A tyrosine set between a proline and a glycine, in a loop flanked by lysines, was the most distinctive residue of the site. The target was a bacterial protein containing a methylated-DNA-[protein]-cysteine S-methyltransferase DNA binding domain, and the binder was an antibody Fv. All structures and binding effects were computed, and none was measured.

Target sequence: MSKFKDGVIKVVSKVPYGKVVSYGQVALYIGIPRAARQVGWTLNRMEGVENVPWWRVINNQGRISIKGSKYTAQDQRKLLIEEGVKVNDDLTLDIEKYRFVPNQNSLEKLGMDSIYLEMISTKIPYSKYFPKGRLAKLTKKVQK

Starting design: VH: QVQLQESGPGLVAPSQSLSITCTVSGFSLTDDVVNWVRQPPGKGLEWLGMINFKGITFYNSALKSRLSISKDNSKSQVFLKMNSLHTDDTARYYCARNDPGEIAYWGQGTTVTVSS VL: DIVLTQSPASLSASVGETVTITCRASGNIGEELAWYQQKQGKSPQLLVYYTDNLADGVPSRFSGSGSGTQYSLKINSLQPDDFGSYYCQHIGPTSTFGGGTKLEIK

Co-folded model of the target and the binder:
């Protein structure tokens, strides 16, 4: 848990003010692309205890769905609204408008290598979160 | 086609109040954040404040006691009011829209001169 | 409140040179920093957001970097169109601009 928790803190702390990511994006960026549910549990335990912008993480359909012990879904909505994110009364938002996608430098800092990038770009539904030009370049180097 | 256009008084006497209107098109004030920024002649940019889609405002702390930002969503207008004007308030005043997080769309600005 | 200190206040350089402009924050701003270019008589234009992300249409000869309290804008191979003023900005609930850097042709 401590290495997983540290990865979640590292990734979520990089999400800019006024932007959001999905739980799946966090899982992808820490190198465990199917761990979105564990990301949610880890963030739930961080609410009010860690200096981490946990409210900037939502589900991939653009819905606030937390069941936190300290903060409600309406609390998360309020925090996002204060950052200029339009969140509807039904706890939905246009995630593609506000989605943060890391640049090449951020991807390299997350320790992503060409083998990992090839695997997730072809077999994992999260490949759309990568800069397409960089993925193509990296996969050409690995193709043999 | 995102456009913002400022309209202000041009010349205002010290101790009076400034009112500037920002008229927007190509987006809805129910969807996006509008900022106010000013620039004194030959000097740098100074952020004044902002209003979000819910009408929540944030202000430059040094100017907060003199500033009021409001809007009329149906008229696509944002209003800046500044009280107790000084000659130091002479500047070009901009309204500008965020592109989630950062300011990306700027009006042309309107010059306000504070002089007796 | 965060204070941003830009340096240098002015800079002269020739076309083809590489220049670096710095922005120091009074406290940790968590990479929430943007860079703007303003040409004389024009509105500012966004160059870089969140420290090192180029805005759409900005040439790759511009690059941003930094963390914590120290940030930089680098312009490789200066072009005639790059001369003007540059501002850093901290993005948050309240916002602050740096004092600016005027980049002039030598």
């Amino acid at each position: 848990m401590s290495k997983f928790k540290d990865g979640v803190i590292k990734v979520v702390s990089k999400v800019p003010y006024g932007k959001v990511v999905s739980y799946g994006q966090v899982a992808l960026y820490i190198g465990i692309p199917r761990a979105a549910r564990q990301v949610g549990w880890t963030l739930n335990r961080m609410e009010g205890v860690e200096n981490v912008p946990w409210w900037r993480v939502i589900n991939n359909q653009g819905r606030i769905s937390i069941k936190g012990s300290k903060y409600t879904a309406q609390d998360q909505r309020k925090l996002l609204i204060e950052e200029g994110v339009k969140v509807n009364d039904d706890l939905t938002l246009d995630i593609e408008k506000y989605r943060f996608v890391p640049n090449q430098n951020s991807l390299e800092k997350l320790g992503m290598d060409s083998i990992y990038l090839e695997m997730i770009s072809t077999k994992i539904p999260y490949s759309k979160y990568f800069p397409k030009g960089r993925l193509a370049k990296l996969t050409k180097k690995v193709q043999k | 086609q995102v456009q913002l256009q400022e309209s202000g008084p041009g010349l205002v006497a010290p101790s009076q109040s400034l009112s500037i209107t920002c008229t927007v098109s190509g987006f809805s004030l129910t969807d996006d954040v509008v900022n106010w920024v000013r620039q004194p002649p030959g000097k740098g940019l100074e952020w004044l404040g902002m209003i979000n889609f819910k009408g929540i405002t944030f202000y430059n702390s040094a100017l907060k006691s003199r500033l009021s930002i409001s809007k009329d969503n149906s008229k696509s207008q944002v209003f800046l009011k500044m009280n107790s004007l000084h000659t130091d308030d002479t500047a070009r005043y901009y309204c500008a829209r965020n592109d989630p997080g950062e300011i990306a769309y700027w009006g042309q600005g309107t010059t306000v001169t504070v002089s007796s | 409140d965060i204070v941003l200190t830009q340096s240098p206040a002015s800079l002269s350089a020739s076309v083809g040179e590489t220049v670096t402009i710095t922005c120091r924050a009074s406290g940790n701003i968590g990479e929430e920093l943007a860079w703007y270019q303003q040409k004389q008589g024009k509105s500012p234009q966004l160059l870089v957001y969140y420290t090192d992300n180029l805005a759409d249409g900005v040439p790759s000869r511009f690059s941003g970097s930094g963390s914590g309290t120290q940030y930089s804008l680098k312009i490789n191979s200066l072009q005639p169109d790059d001369f003007g003023s540059y501002y850093c900005q901290h993005i948050g609930p309240t916002s602050t601009f740096g004092g600016g850097t005027k980049l002039e042709i030598k």

Binder residues are labelled HC (heavy chain) or LC (light chain), and unlabelled residues belong to the target. Numbering is sequential along each chain. Each design was made from, and compared with, the best one so far, called the reference.

## Design 1: HC Pro100

The first substitution was HC proline 100 to leucine, in CDR-H3. The proline packed against Lys97 and Tyr98, and its backbone hydrogen-bonded to Lys19. Computed binding went down sharply. The variant could not be placed reliably, but losing the rigid ring may have loosened the loop.

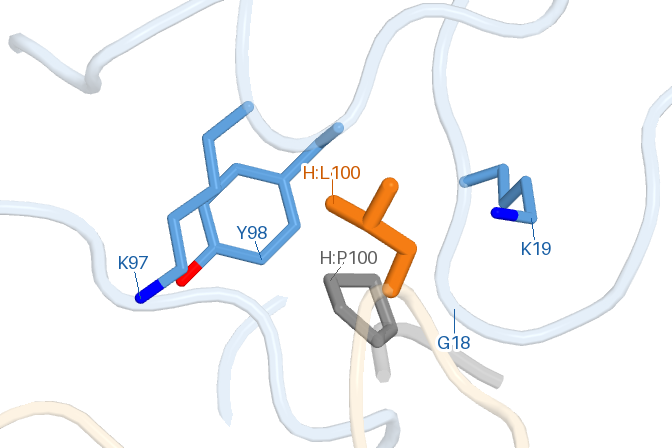
HC proline 100 (gray) to leucine (orange), laid onto the reference pose, with target Gly18, Lys19, Lys97 and Tyr98 in blue. Each close-up shows one of several predicted models, with close polar atoms joined by dashes; the description keeps to bonds found in a majority of the models.

## Design 2: LC Pro93

In CDR-L3, LC proline 93, which rested against Tyr17, was changed to alanine. The predicted effect was strongly negative, and the pose was uncertain. Alanine probably offered the aromatic ring less surface and the loop less restraint.

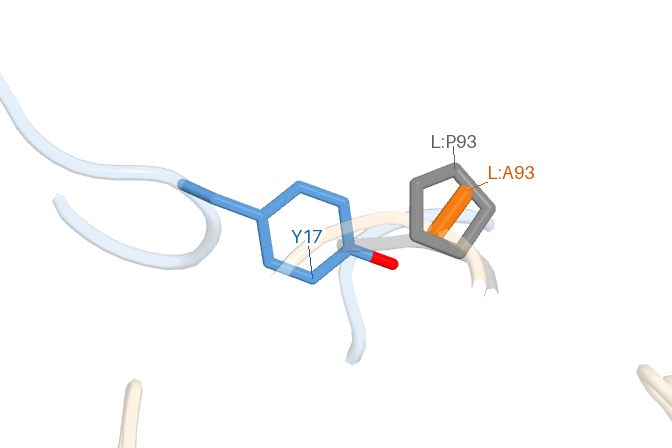
LC proline 93 to alanine, beside Tyr17.

## Design 3: LC Glu32

LC glutamate 32 to alanine altered a CDR-L1 residue that lay against Pro16 and Tyr17, hydrogen-bonded to the Tyr17 backbone and formed a salt bridge with Arg56. This was predicted to diminish binding. No dependable pose emerged, although a methyl group could hardly replace those polar interactions.

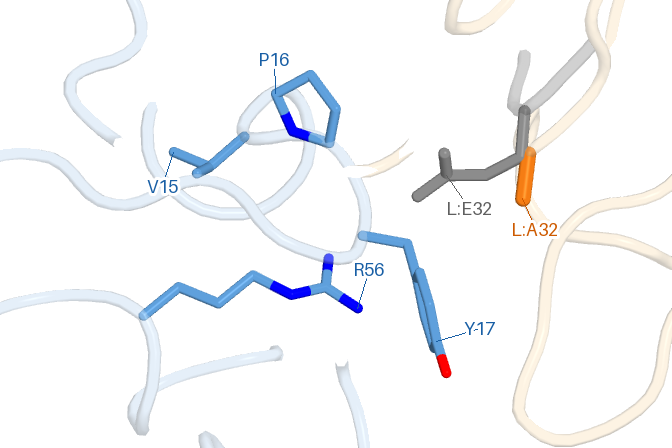
LC glutamate 32 to alanine, with Pro16, Tyr17 and Arg56.

## Design 4: HC Asp32

HC aspartate 32, a CDR-H1 residue paired with Lys97, was changed to glutamate. Computed binding went up, and this design became the reference. The salt bridge remained, and LC Ile91 newly packed against Tyr17. The extra methylene may have let the charges meet while the Fv settled more comfortably.

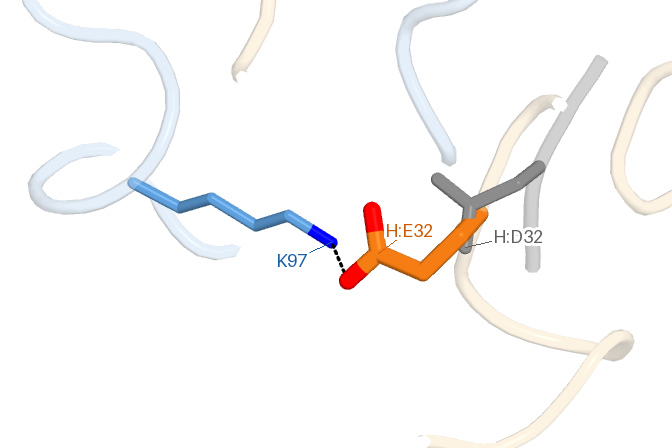
HC aspartate 32 to glutamate, beside Lys97.

## Design 5: HC Gly101

HC glycine 101 to glutamate added a side chain where CDR-H3 only grazed Tyr17 and Gly18. By the model, the variant was far less likely to bind. Its placement was unresolved; there may have been no room, or the loop may have needed glycine's backbone freedom.

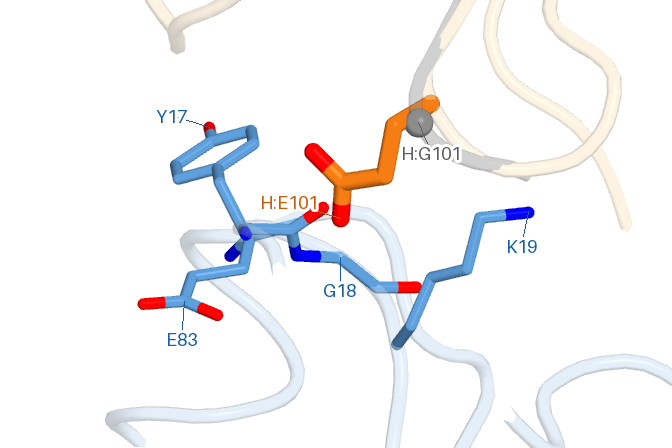
HC glycine 101 to glutamate, laid onto the reference pose, with Tyr17, Gly18, Lys19 and Glu83.

## Design 6: HC Phe53

In CDR-H2, HC phenylalanine 53 lay across Ile81, Val85 and Lys86, and was changed to tyrosine. The predicted effect was positive, so the substitution was carried forward. The ring kept its packing and the hydroxyl reached the Val87 backbone. That hydrogen bond apparently outweighed losses elsewhere: the LC Glu32 salt bridge to Arg56, and packing by LC Tyr50 on Lys14 and LC Ile91 on Tyr17.

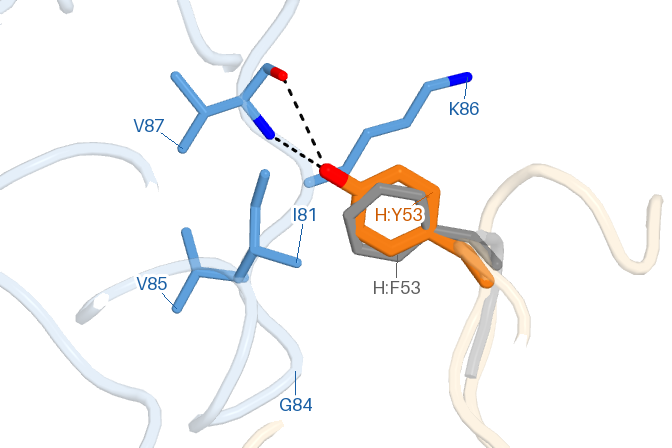
HC phenylalanine 53 to tyrosine, with Ile81, Val85, Lys86 and Val87.

## Design 7: HC Tyr53

HC tyrosine 53 to aspartate replaced the ring that covered Ile81, Val85 and Lys86 and bonded to Val87. Computed binding went down steeply, with no trustworthy pose. A short, charged side chain was presumably ill suited to this largely nonpolar patch, even with a lysine nearby.

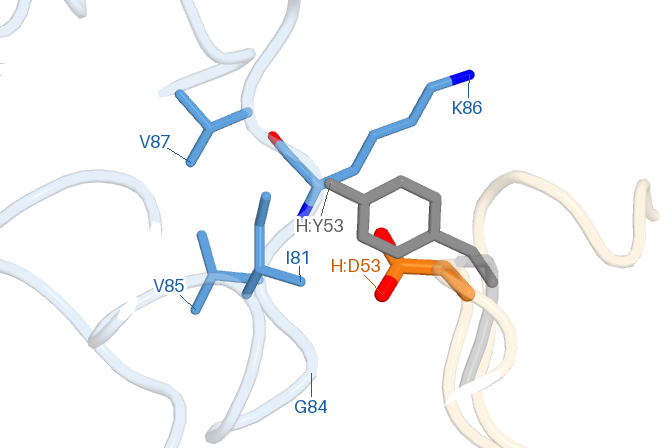
HC tyrosine 53 to aspartate, laid onto the reference pose, with Ile81, Val85, Lys86 and Val87.

## Design 8: HC Pro100

HC proline 100, still against Lys97 and Tyr98, was changed to threonine. The model rated this design less likely to bind. Threonine kept those neighbours, and also packed against and hydrogen-bonded to Lys19. Contacts therefore did not explain the decline, which suggested that proline mattered for loop shape.

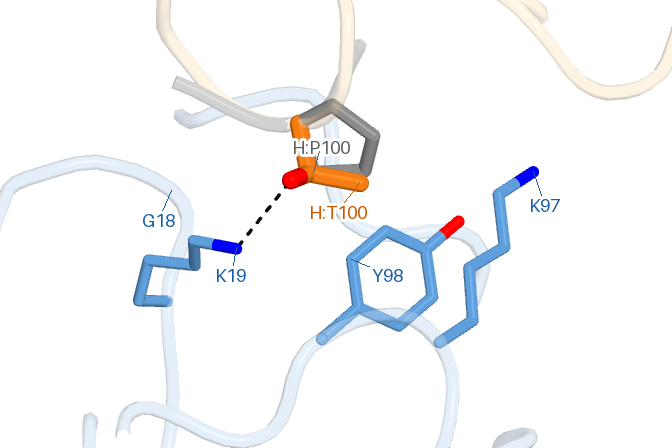
HC proline 100 to threonine, with Lys19, Lys97 and Tyr98.

## Design 9: LC Tyr50

LC tyrosine 50 to lysine altered CDR-L2, where the tyrosine touched Pro16 and Phe100 and hydrogen-bonded to the Lys14 backbone. The substitution was predicted to boost binding and entered the reference.

The pose shifted. The lysine bonded to the Ser13 backbone and lay along Lys14 and Pro16, despite the like charge of nearby Arg56. LC Glu32 regained Arg56, HC Pro100 regained its bond to Lys19, and framework LC Tyr49 met Pro16. Meanwhile LC Glu31 lost Lys109, LC Glu32 left Pro16, and LC Asp52 lost a hydrogen bond to Asn103. The benefit probably arose from this wider reseating, which a slender side chain may have allowed.

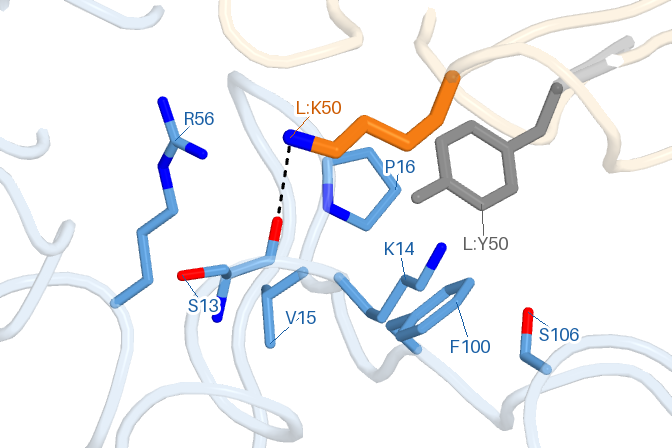
LC tyrosine 50 to lysine, with Ser13, Lys14, Pro16, Arg56 and Phe100.

## Design 10: LC Glu32

LC glutamate 32, now engaging Tyr17 and Arg56, was changed to glutamine. The predicted effect was negative. The amide preserved the packing and backbone hydrogen bond at Tyr17 but lacked the salt bridge, implying that the charge itself contributed in this pose.

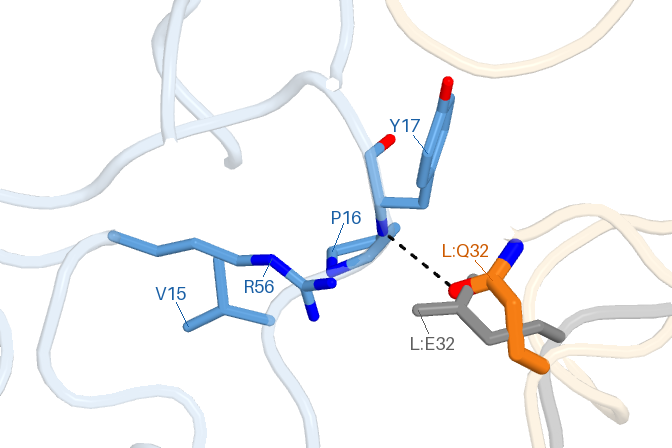
LC glutamate 32 to glutamine, with Tyr17 and Arg56.

## Design 11: HC Tyr53

HC tyrosine 53 to alanine truncated a residue that packed on Ile81 and Lys86 and bonded to the Val87 backbone. Computed binding went down. Alanine made no lasting contact, and the backbone bond from HC Thr30 to Lys86 disappeared, so the ring may also have steadied neighbouring CDR-H1.

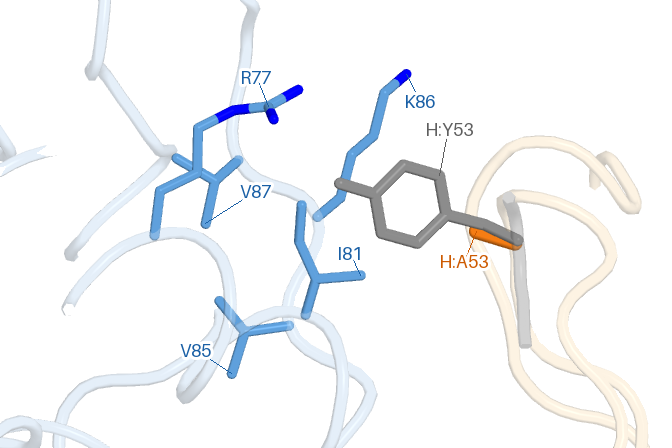
HC tyrosine 53 to alanine, with Ile81, Lys86 and Val87.

## Design 12: HC Pro100

HC proline 100 to leucine was tried again in the current reference, where the proline's backbone bonded to Lys19. It was predicted to diminish binding, though less severely than before. Leucine packed against Lys19, Lys97 and Tyr98 without that bond. As with threonine, added packing seemed not to compensate for the ring's constraint.

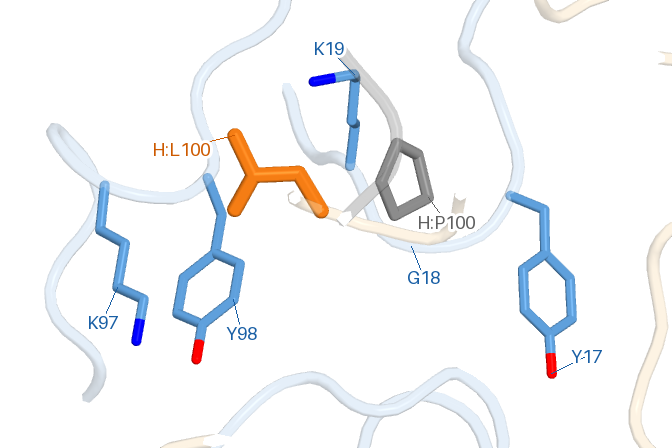
HC proline 100 to leucine, with Lys19, Lys97 and Tyr98.

## Design 13: LC Asp52

In CDR-L2, LC aspartate 52 formed a salt bridge with Lys109 and was changed to tyrosine. Computed binding stayed about level, and the reference stood. The tyrosine packed against Lys14, Asn105 and Lys109 and made a backbone hydrogen bond to Asn103, while LC Asn53 bonded to Ser106. These gains may simply have offset the lost charge pair.

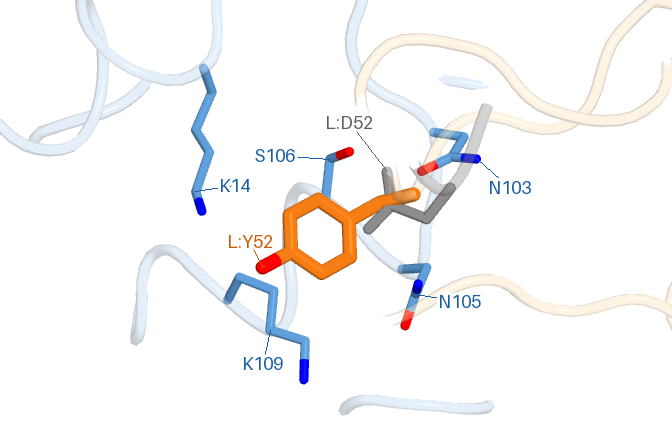
LC aspartate 52 to tyrosine, with Lys14, Asn103, Asn105, Ser106 and Lys109.

## Design 14: LC Gly92

LC glycine 92 to methionine altered a CDR-L3 residue whose backbone hydrogen-bonded to Tyr17. The predicted effect was roughly neutral, and glycine was retained. Methionine only brushed Tyr17; LC Lys50 gained a bond to the Val15 backbone, and HC Pro100 lost its bond to Lys19. The larger side chain apparently found little to grip.

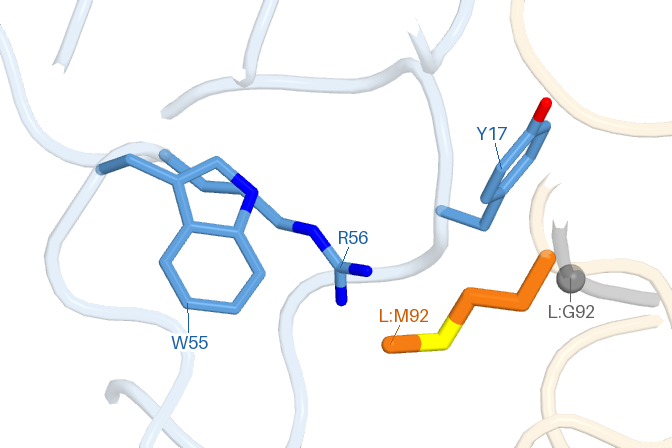
LC glycine 92 to methionine, with Tyr17, Trp55 and Arg56.

## Design 15: HC Asp31

HC aspartate 31, the CDR-H1 partner of Lys86, was changed to glutamate. By the model, the variant was about as likely to bind, and it was not adopted. The salt bridge gave way to a backbone hydrogen bond with Lys97, and LC Lys50 reached the Val15 backbone. Lengthening the acid here seemed merely to exchange contacts.

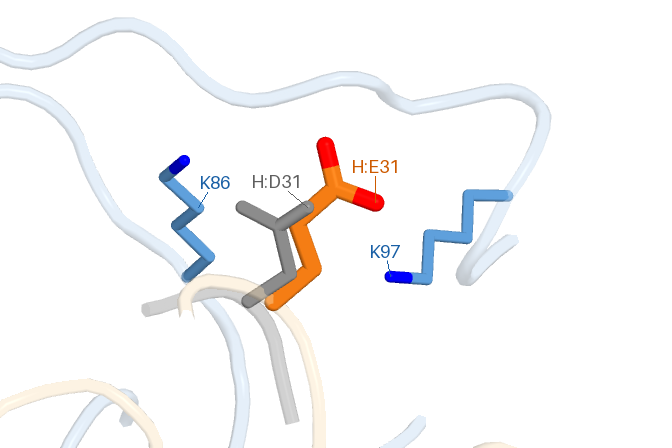
HC aspartate 31 to glutamate, with Lys86 and Lys97.

## Design 16: LC Asp52

LC aspartate 52 to asparagine neutralised the residue paired with Lys109. Computed binding hardly moved, leaving the reference in place. The asparagine's backbone bonded to Asn103. Together with the tyrosine variant, this suggested that the Lys109 salt bridge was dispensable.

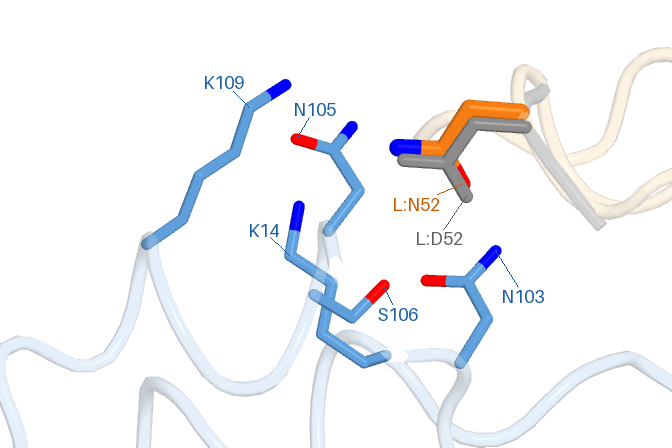
LC aspartate 52 to asparagine, with Asn103 and Lys109.

## Design 17: LC Lys50

LC lysine 50, which bonded to the Ser13 backbone and lay along Lys14 and Pro16, was changed to arginine. This was predicted to diminish binding greatly. Arginine kept only the Pro16 packing and sat near the like charge of Lys19. Contacts of HC Pro100 with Lys19, LC Tyr49 with Pro16 and LC Asn53 with Phe100 were lost. The broad guanidinium probably could not occupy lysine's niche, so positive charge alone was insufficient.

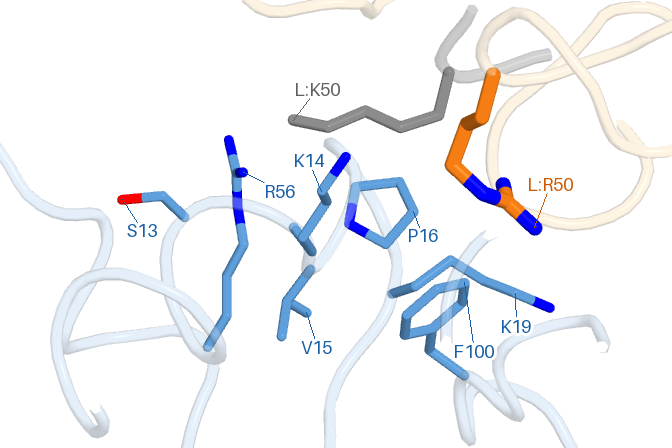
LC lysine 50 to arginine, with Ser13, Lys14, Pro16, Lys19 and Arg56.

## The resulting interface

The best overall was design 9, combining HC aspartate 32 to glutamate, HC phenylalanine 53 to tyrosine and LC tyrosine 50 to lysine. Its interface was modelled with confidence, and its computed binding was far above that of the starting design.

Final design: VH: QVQLQESGPGLVAPSQSLSITCTVSGFSLTDEVVNWVRQPPGKGLEWLGMINYKGITFYNSALKSRLSISKDNSKSQVFLKMNSLHTDDTARYYCARNDPGEIAYWGQGTTVTVSS VL: DIVLTQSPASLSASVGETVTITCRASGNIGEELAWYQQKQGKSPQLLVYKTDNLADGVPSRFSGSGSGTQYSLKINSLQPDDFGSYYCQHIGPTSTFGGGTKLEIK

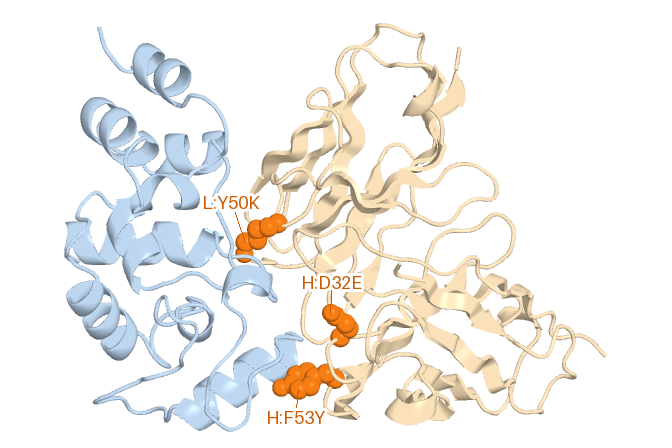
The final complex, with the target pale blue, the binder pale orange and side chains differing from the start as orange spheres.

The predictions favored a binder that held both the Tyr17 loop and the patch from Ile81 to Val87. At the loop, they favored glutamate at LC 32 to engage Tyr17 and Arg56, and lysine at LC 50 to reach the Ser13 backbone. At the patch, they favored an aromatic ring at HC 53, preferably tyrosine with its bond to Val87. Lys97 was better served by glutamate than aspartate at HC 32.

HC Pro100, HC Gly101 and LC Pro93 were best left intact, probably for loop shape or close fit, whereas HC 31, LC 52 and LC 92 tolerated the substitutions tried. Although the site was rich in basic residues, adding acids was no general remedy: the predictions argued against them at HC 53 and HC 101, as they did against alanine at HC 53, a neutral residue at LC 32 and arginine at LC 50.